# Substitutions in a minibinder against a Coprobacter peptidase

The starting design is a 63-residue minibinder that rests three helices against a largely helical site on a peptidase from Coprobacter. All structures and binding outcomes here are computational predictions, not measurements.

Target sequence: MDAQIREIKRQFRMAMNGIVSTSMREKGMDYKINFGLTLPLIKRIAERYSPNAELAELLWKENIRESKILATLLYPAQELTPEIMQHWADTIVYREIADMCCMNLFDKVPFALDKALKWISSDNEMLRYTGFQLIARLAMTQNVFTAEVPICIMDIINTNAGSFSTTTLHAAINCVKRILQIDRPTALTIKTAIESWKNHSPLNKSIAEDIMDEFCFLYSEPIV

Starting binder: MFEFEDKEEAKRALVEWVNRNWGPATSSVVSIEVESLDDEEFEELFKQQTGGSESFEDFKERR

Modelled complex:
Amino acid sequence: MDAQIREIKRQFRMAMNGIVSTSMREKGMDYKINFGLTLPLIKRIAERYSPNAELAELLWKENIRESKILATLLYPAQELTPEIMQHWADTIVYREIADMCCMNLFDKVPFALDKALKWISSDNEMLRYTGFQLIARLAMTQNVFTAEVPICIMDIINTNAGSFSTTTLHAAINCVKRILQIDRPTALTIKTAIESWKNHSPLNKSIAEDIMDEFCFLYSEPIV
Amino acid sequence: MFEFEDKEEAKRALVEWVNRNWGPATSSVVSIEVESLDDEEFEELFKQQTGGSESFEDFKERR
């Protein structure tokens, strides 16, 4: 396993792009080590290896941007447990890595929605962000939620939006917009849930207006 | 397999789509990367991010 890690790191060094890594740092992406590999190139490196949980765990432990992204591509989803998923989520530092986990790995397990719902209810800002990103991913992949799920999500947002960072609030609103797109009955559930938000806070009123604008756009209804 | 008649418009459309669907973290990465990709690499990124849109026009229509 050590030889594979050394070879993977050699491939990162050989493909390093200092212009890309510098540009990322200038935008506030302060990874300890960032080789500036593009996502297509990281995927091509992943294709040289069979999925392997041990290899992926070793890659995840490296404090290297590309190693963590590669780990999300190489972990066999059928071997991912709720406990391992939680451990990875608890160690996410960068929102790009949260997005890669949701796109490449976390969306492929049957307990994904249950985990995400717990994460958006937590006090941990990165778990809140990751949970909303995961739910948005699940909604985009045509998953049919039971009627209770949109209600639960809206209750969590209504209660906690004032404590979300700007980035998490954006992820929450985006998550709702993806759920609106599932079908009209789901969108109507959300519309009903937000009818009282104008009485809760100026922030929640503003969120409800944004959601209603999207609803009217999607279903060709006049703004009220 | 995708045809992009205006590369700069396609790059901008992808960054905007990523920002709308994933947010500023991933869209910032994508906005930096698209300036260093050749056509084949851009198509691979496009498919990875959008889930396999067959064309730029089909991609723009999906919302």

In binder helix 1, W22 lies against target D99, C102, M103, Q133 and R137, while N21 hydrogen-bonds to target N174 and R178. In helix 2, T26 hydrogen-bonds to target D99, V29 and I32 cover the surface around target M24, and E33 pairs with target R65. Loop residue L37 and helix 3 residue L45 cover target T38, L39 and P40.

Each candidate carries binder substitutions made on the baseline, the best design so far.

## 1. N21S, E40H and L45A

With N21S, E40H and L45A, the candidate is likely a far poorer binder than the baseline. It cannot be placed reliably on the target, so its contacts are unknown. Serine may be too short to reach target R178 as N21 does, and alanine offers target L39 and P40 much less nonpolar surface than leucine. Binder E40 only grazes target R44. The starting design stays.

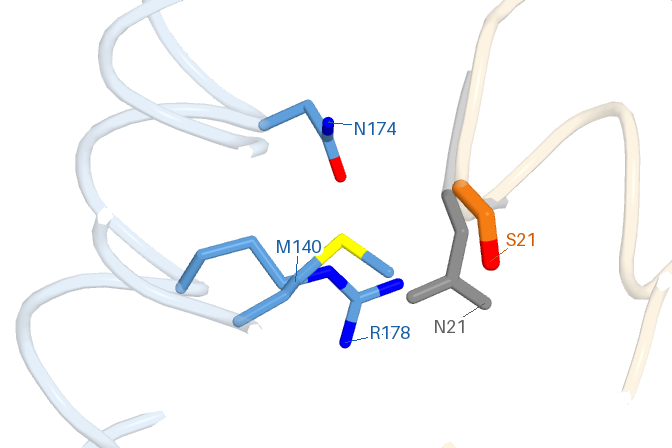
N21S beside target M140, N174 and R178, with the old side chain gray, the new one orange and target residues blue. Throughout, dashed lines are the polar contacts of just the one model drawn; only those that persist from model to model count as bonds in the text.

## 2. L37W, Q49R and R63S

The predicted binding outlook for L37W, Q49R and R63S is strongly negative. Tryptophan keeps the loop's contact with target T38 and adds P40, while the other two positions remain marginal. Elsewhere, binder R20 loses its backbone hydrogen bond to target R178, and W22 leaves target C102. The bulky ring may shift the binder, though its effect is not isolated. The baseline stands.

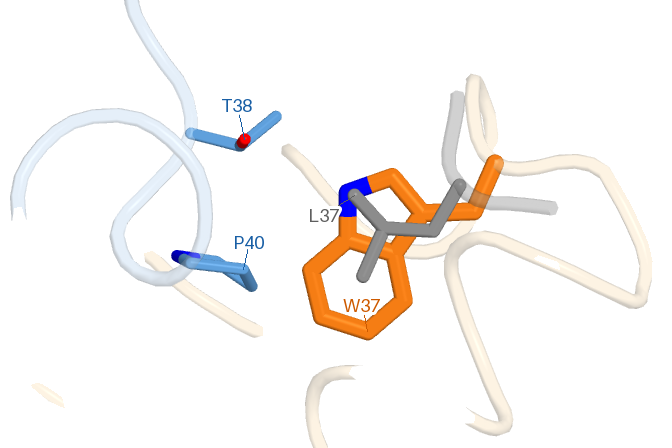
L37W with target T38 and P40.

## 3. A25I and L37Q

In silico, A25I with L37Q should lower affinity. In helix 2, isoleucine extends alanine's contact with target R95 to E96, but polar glutamine only skims target T38, where leucine rests. Binder Q48 gains target L39, whereas W22 stops packing against target D99 and Q133. The losses plausibly outweigh the gains, and neither substitution is kept.

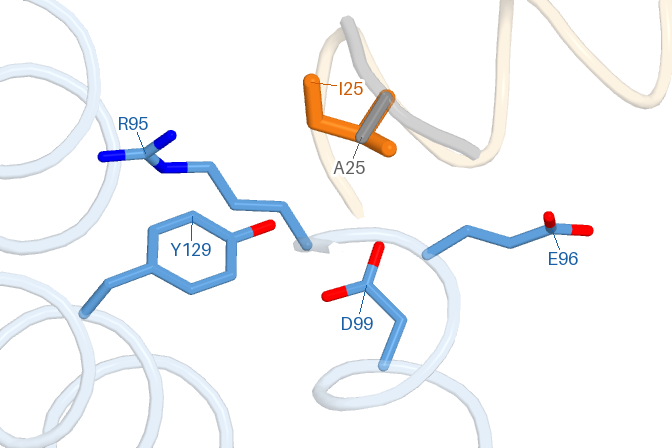
A25I among target R95, E96, D99 and Y129.

## 4. R20K, T26S and S36R

R20K, T26S and S36R are expected to improve binding. In helix 2, arginine at 36 reaches target I19, where serine makes only glancing contacts nearby. Serine at 26 retains a hydroxyl and the hydrogen bond to target D99, while position 20 gives up its backbone bond to target R178. The longer reach at 36 is a possible cause, untested alone. This candidate becomes the baseline.

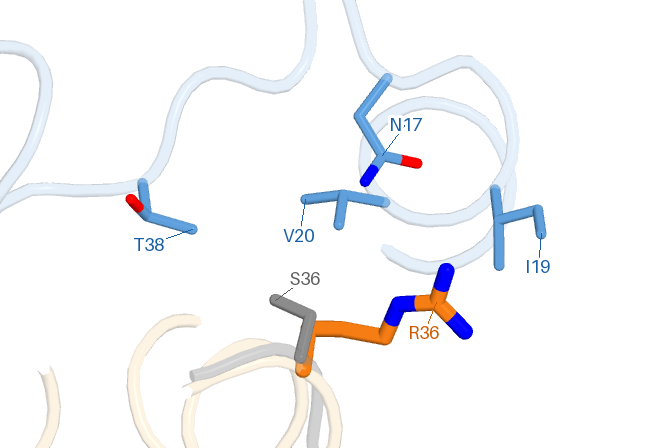
S36R near target N17, I19, V20 and T38.

## 5. W22L and Q49V

With W22L and Q49V in place, the target is predicted to be engaged worse than by the baseline. Leucine keeps the backbone hydrogen bond to target Q133, but tryptophan's broad packing shrinks to target M103 alone. Valine at 49 gains target M103 and a backbone bond to R137, apparently too little to replace the ring. The baseline is retained.

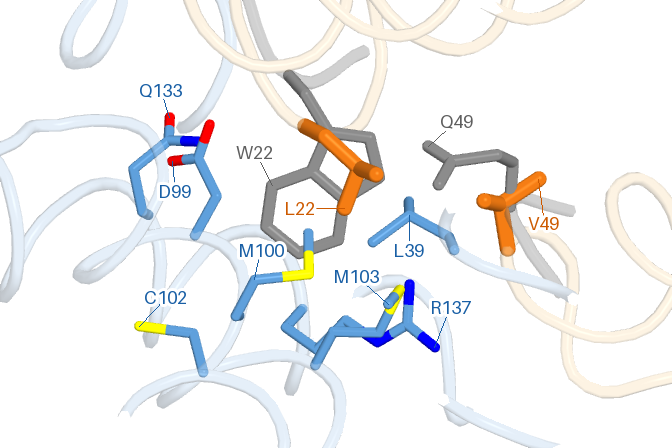
W22L and Q49V with target residues including D99, M103, Q133 and R137.

## 6. N21H and R63K

The change to N21H and R63K leaves the modelled hold on the target about the same. Histidine trades asparagine's hydrogen bonds for packing against target M140 and R178. Binder K20 picks up backbone bonds to target N174 and R178, although its charge sits near that arginine. At the terminus, lysine loses the baseline's salt bridge to target E214 and contact with F217. These effects may cancel, and the pair is not adopted.

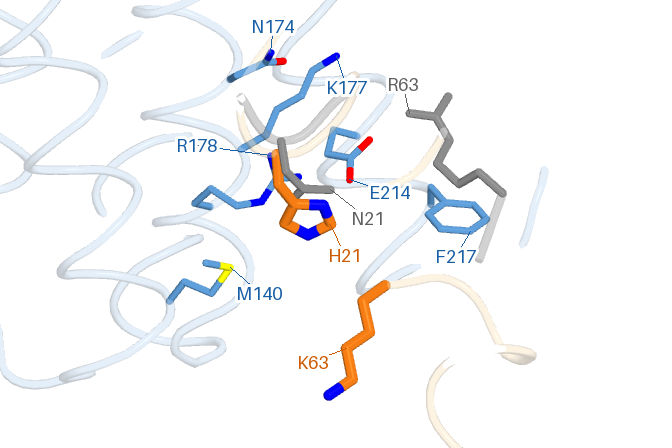
N21H and R63K with target residues including M140, R178, E214 and F217.

## 7. S28N, L37H and R62S

S28N, L37H and R62S likely make a much poorer binder than the baseline. Asparagine in helix 2 settles against target K27, and position 62 in helix 4 has no lasting contact either way. Histidine keeps target T38 but loses P40, which L37 covers in this baseline, suggesting that a polar ring suits the spot poorly. Binder K20 also approaches the like charge of target R178. The candidate is dropped.

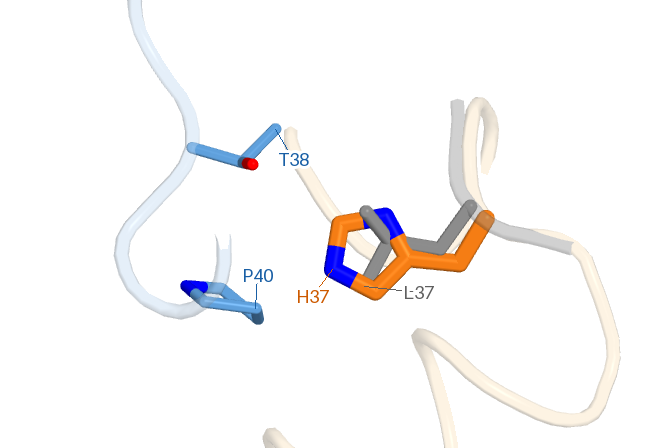
L37H beside target T38 and P40.

## 8. W22Y, A25S and L37R

For W22Y, A25S and L37R, the computed binding outlook is sharply negative. No dependable pose emerges, so only the old contacts offer clues. Tyrosine may not fill the space W22 occupies beside target M103, and serine adds polarity next to target R95. Arginine puts a charge where leucine meets target T38 and P40. None is carried forward.

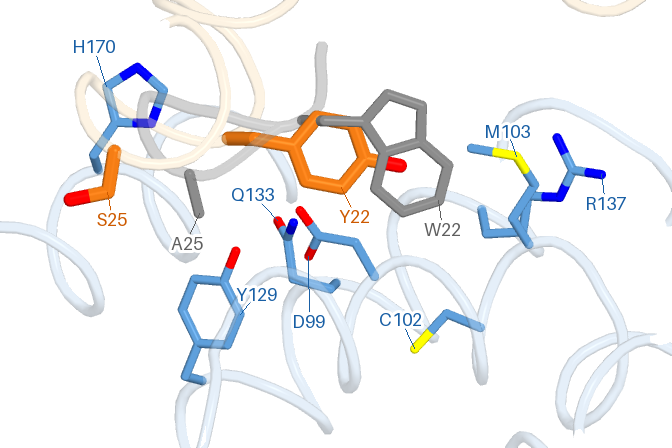
W22Y and A25S laid onto the earlier design's pose, with target residues including D99, M103, Y129 and R137.

## 9. Q48M and E54M

In silico, Q48M with E54M should raise affinity. In helix 3, methionine lies against target L39 and K43, whereas glutamine only brushes the surface. Its flexible, nonpolar chain plausibly suits leucine and the hydrocarbon stem of lysine. Loop position 54 has no steady contact before or after, making 48 the likelier contributor, though this is not isolated.

Binder E44 gains a salt bridge to target K43, and Q49 a backbone bond to target R137, while binder E33 loses its bridge to target R65. Both substitutions enter the baseline.

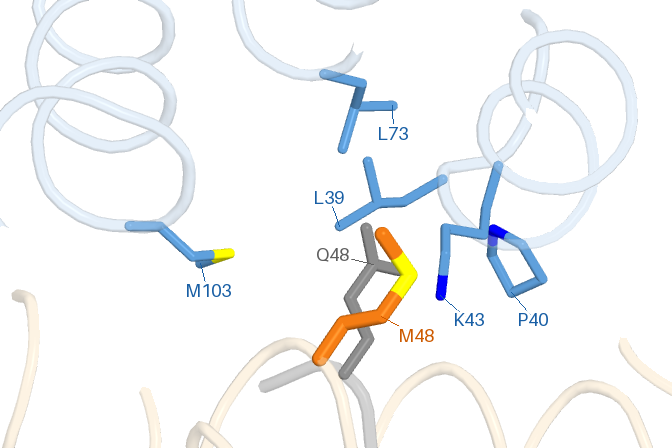
Q48M among target L39, P40, K43, L73 and M103.

## 10. S26N and L37Y

S26N and L37Y are expected to weaken binding greatly. Asparagine loses the hydrogen bond to target D99 that both serine and threonine make, suggesting that a short hydroxyl side chain has the geometry needed. Tyrosine meets target T38 and P40 just as leucine does, so its contacts do not explain the decline. The baseline is unchanged.

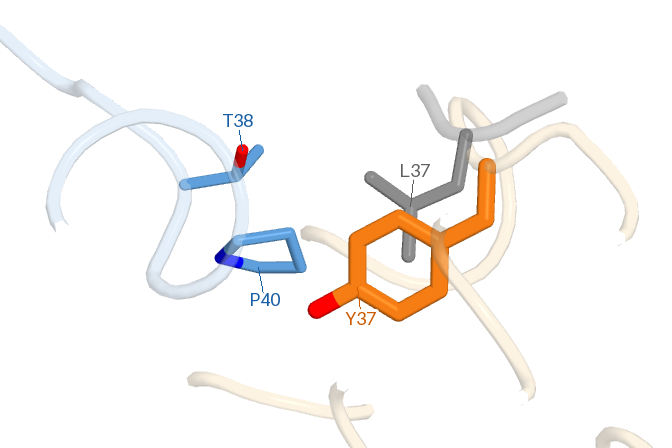
L37Y next to target T38 and P40.

## 11. I32W and R36Q

With I32W and R36Q, predicted engagement of the target is worse than the baseline's. Isoleucine fits against target V20, S23, M24 and K27, but tryptophan retains only V20, perhaps because the rigid ring cannot follow that surface. Glutamine loses the contact binder R36 now makes with target V20. Neither substitution is kept.

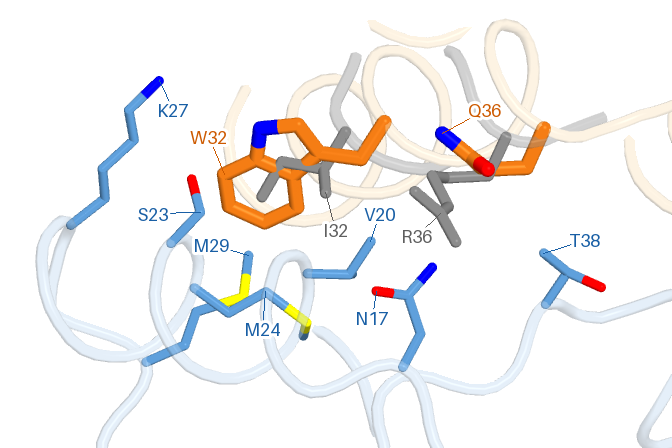
I32W and R36Q with target residues including V20, S23, M24 and K27.

## 12. N21Q, W22V and Q49I

Introducing N21Q, W22V and Q49I makes the modelled hold much looser. Valine at 22 keeps target D99 and the backbone bond to Q133, but loses target C102, M103 and R137. Glutamine exchanges a backbone bond to target N174 for contact with R178, and isoleucine preserves the backbone bond to target R137. As with W22L, the missing ring is a likely cause. The baseline stays.

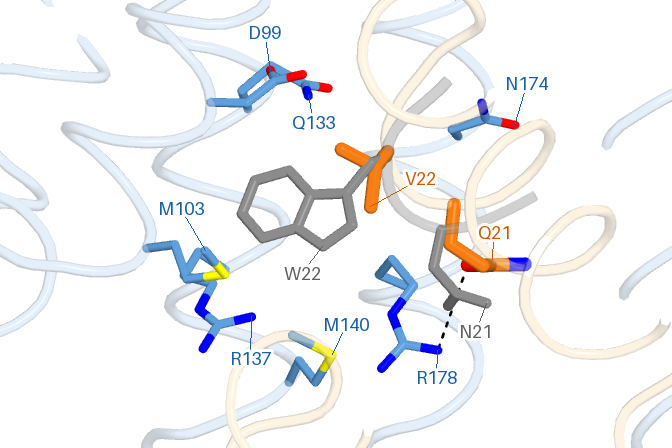
W22V and N21Q with target residues including D99, M103, N174 and R178.

## 13. N19K, K20E and Q49Y

N19K, K20E and Q49Y likely give a better binder than the baseline. Tyrosine keeps the backbone bond to target R137 and spreads over nonpolar target L39, M100 and M103, a natural match for an aromatic ring. Reversing the charge at 20 creates a salt bridge to target K177, while binder K19 only grazes target H170. Binder E33 regains target R65, and M48 adds a backbone bond to target R137. Packing and charge pairing may both contribute, and all three substitutions are carried forward.

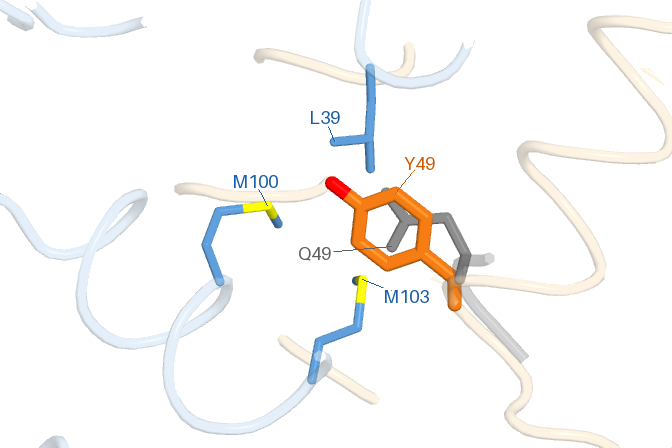
Q49Y with target L39, M100 and M103.

## 14. N21D, A25P and V29I

The predicted outlook for N21D, A25P and V29I is strongly negative. The contacts do not readily explain this. Aspartate turns the hydrogen bond to target R178 into a salt bridge, proline adds target T167, and isoleucine adds target M24, although binder S53 loses target M140. Strain or crowding near the start of helix 2 is possible. The candidate is set aside.

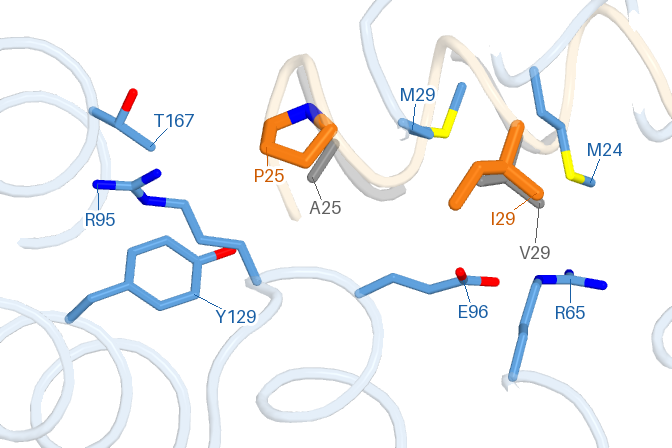
V29I and A25P with target residues including M24, M29, R95, E96 and T167.

## 15. E44D and Y49S

In silico, E44D with Y49S should lower affinity substantially. The shorter aspartate keeps target P40 but loses the packing and salt bridge with K43. Serine leaves target L39 and M100 and scarcely reaches M103. Binder M48 and S53 also lose target R137 and M140, respectively. Helix 3 appears to need the reach of the larger side chains, and the baseline stands.

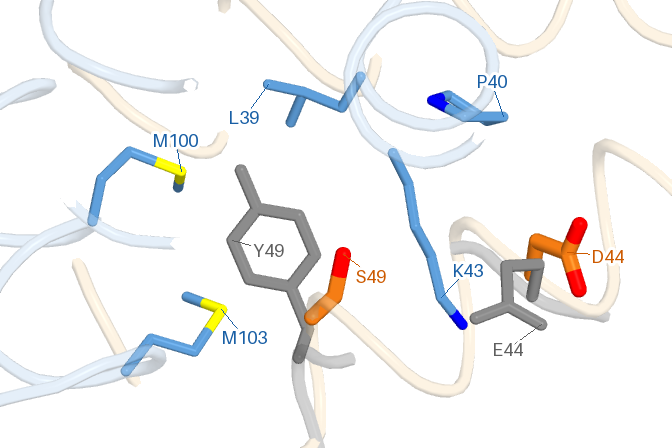
Y49S and E44D with target L39, P40, K43, M100 and M103.

## What the predictions favor

The best design is candidate 13, predicted to bind far better than the start and with a confidently modelled interface. It carries N19K, R20E, T26S, S36R, Q48M, Q49Y and E54M.

Final binder: MFEFEDKEEAKRALVEWVKENWGPASSSVVSIEVERLDDEEFEELFKMYTGGSMSFEDFKERR

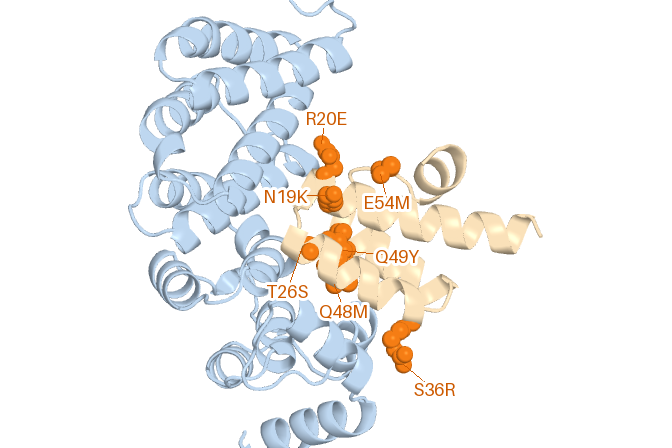
The final complex, with the target pale blue, the binder pale orange and side chains that differ from the start as orange spheres.

Because substitutions come in groups, preferences at single positions are inferences. The predictions favor tryptophan at binder position 22 and tyrosine at 49 around target M103, with methionine at 48 and leucine at 45 covering target L39. They also favor aliphatic side chains at 32 and 37, against target V20 and M24 and against target T38 and P40, respectively.

Around this core, the favored binder has a small hydroxyl side chain at 26 for target D99, and glutamates at 20, 33 and 44 for target K177, R65 and K43. A long arginine at 36 reaches target V20. Asparagine at 21 bonds to target N174 and R178, though histidine appears tolerated.

The predictions argue against replacing binder W22 or L37, enlarging A25 or I32, and cutting back the side chains at 44, 45 or 49. Every candidate with such a change is predicted to bind worse, even when the new side chain gains contacts.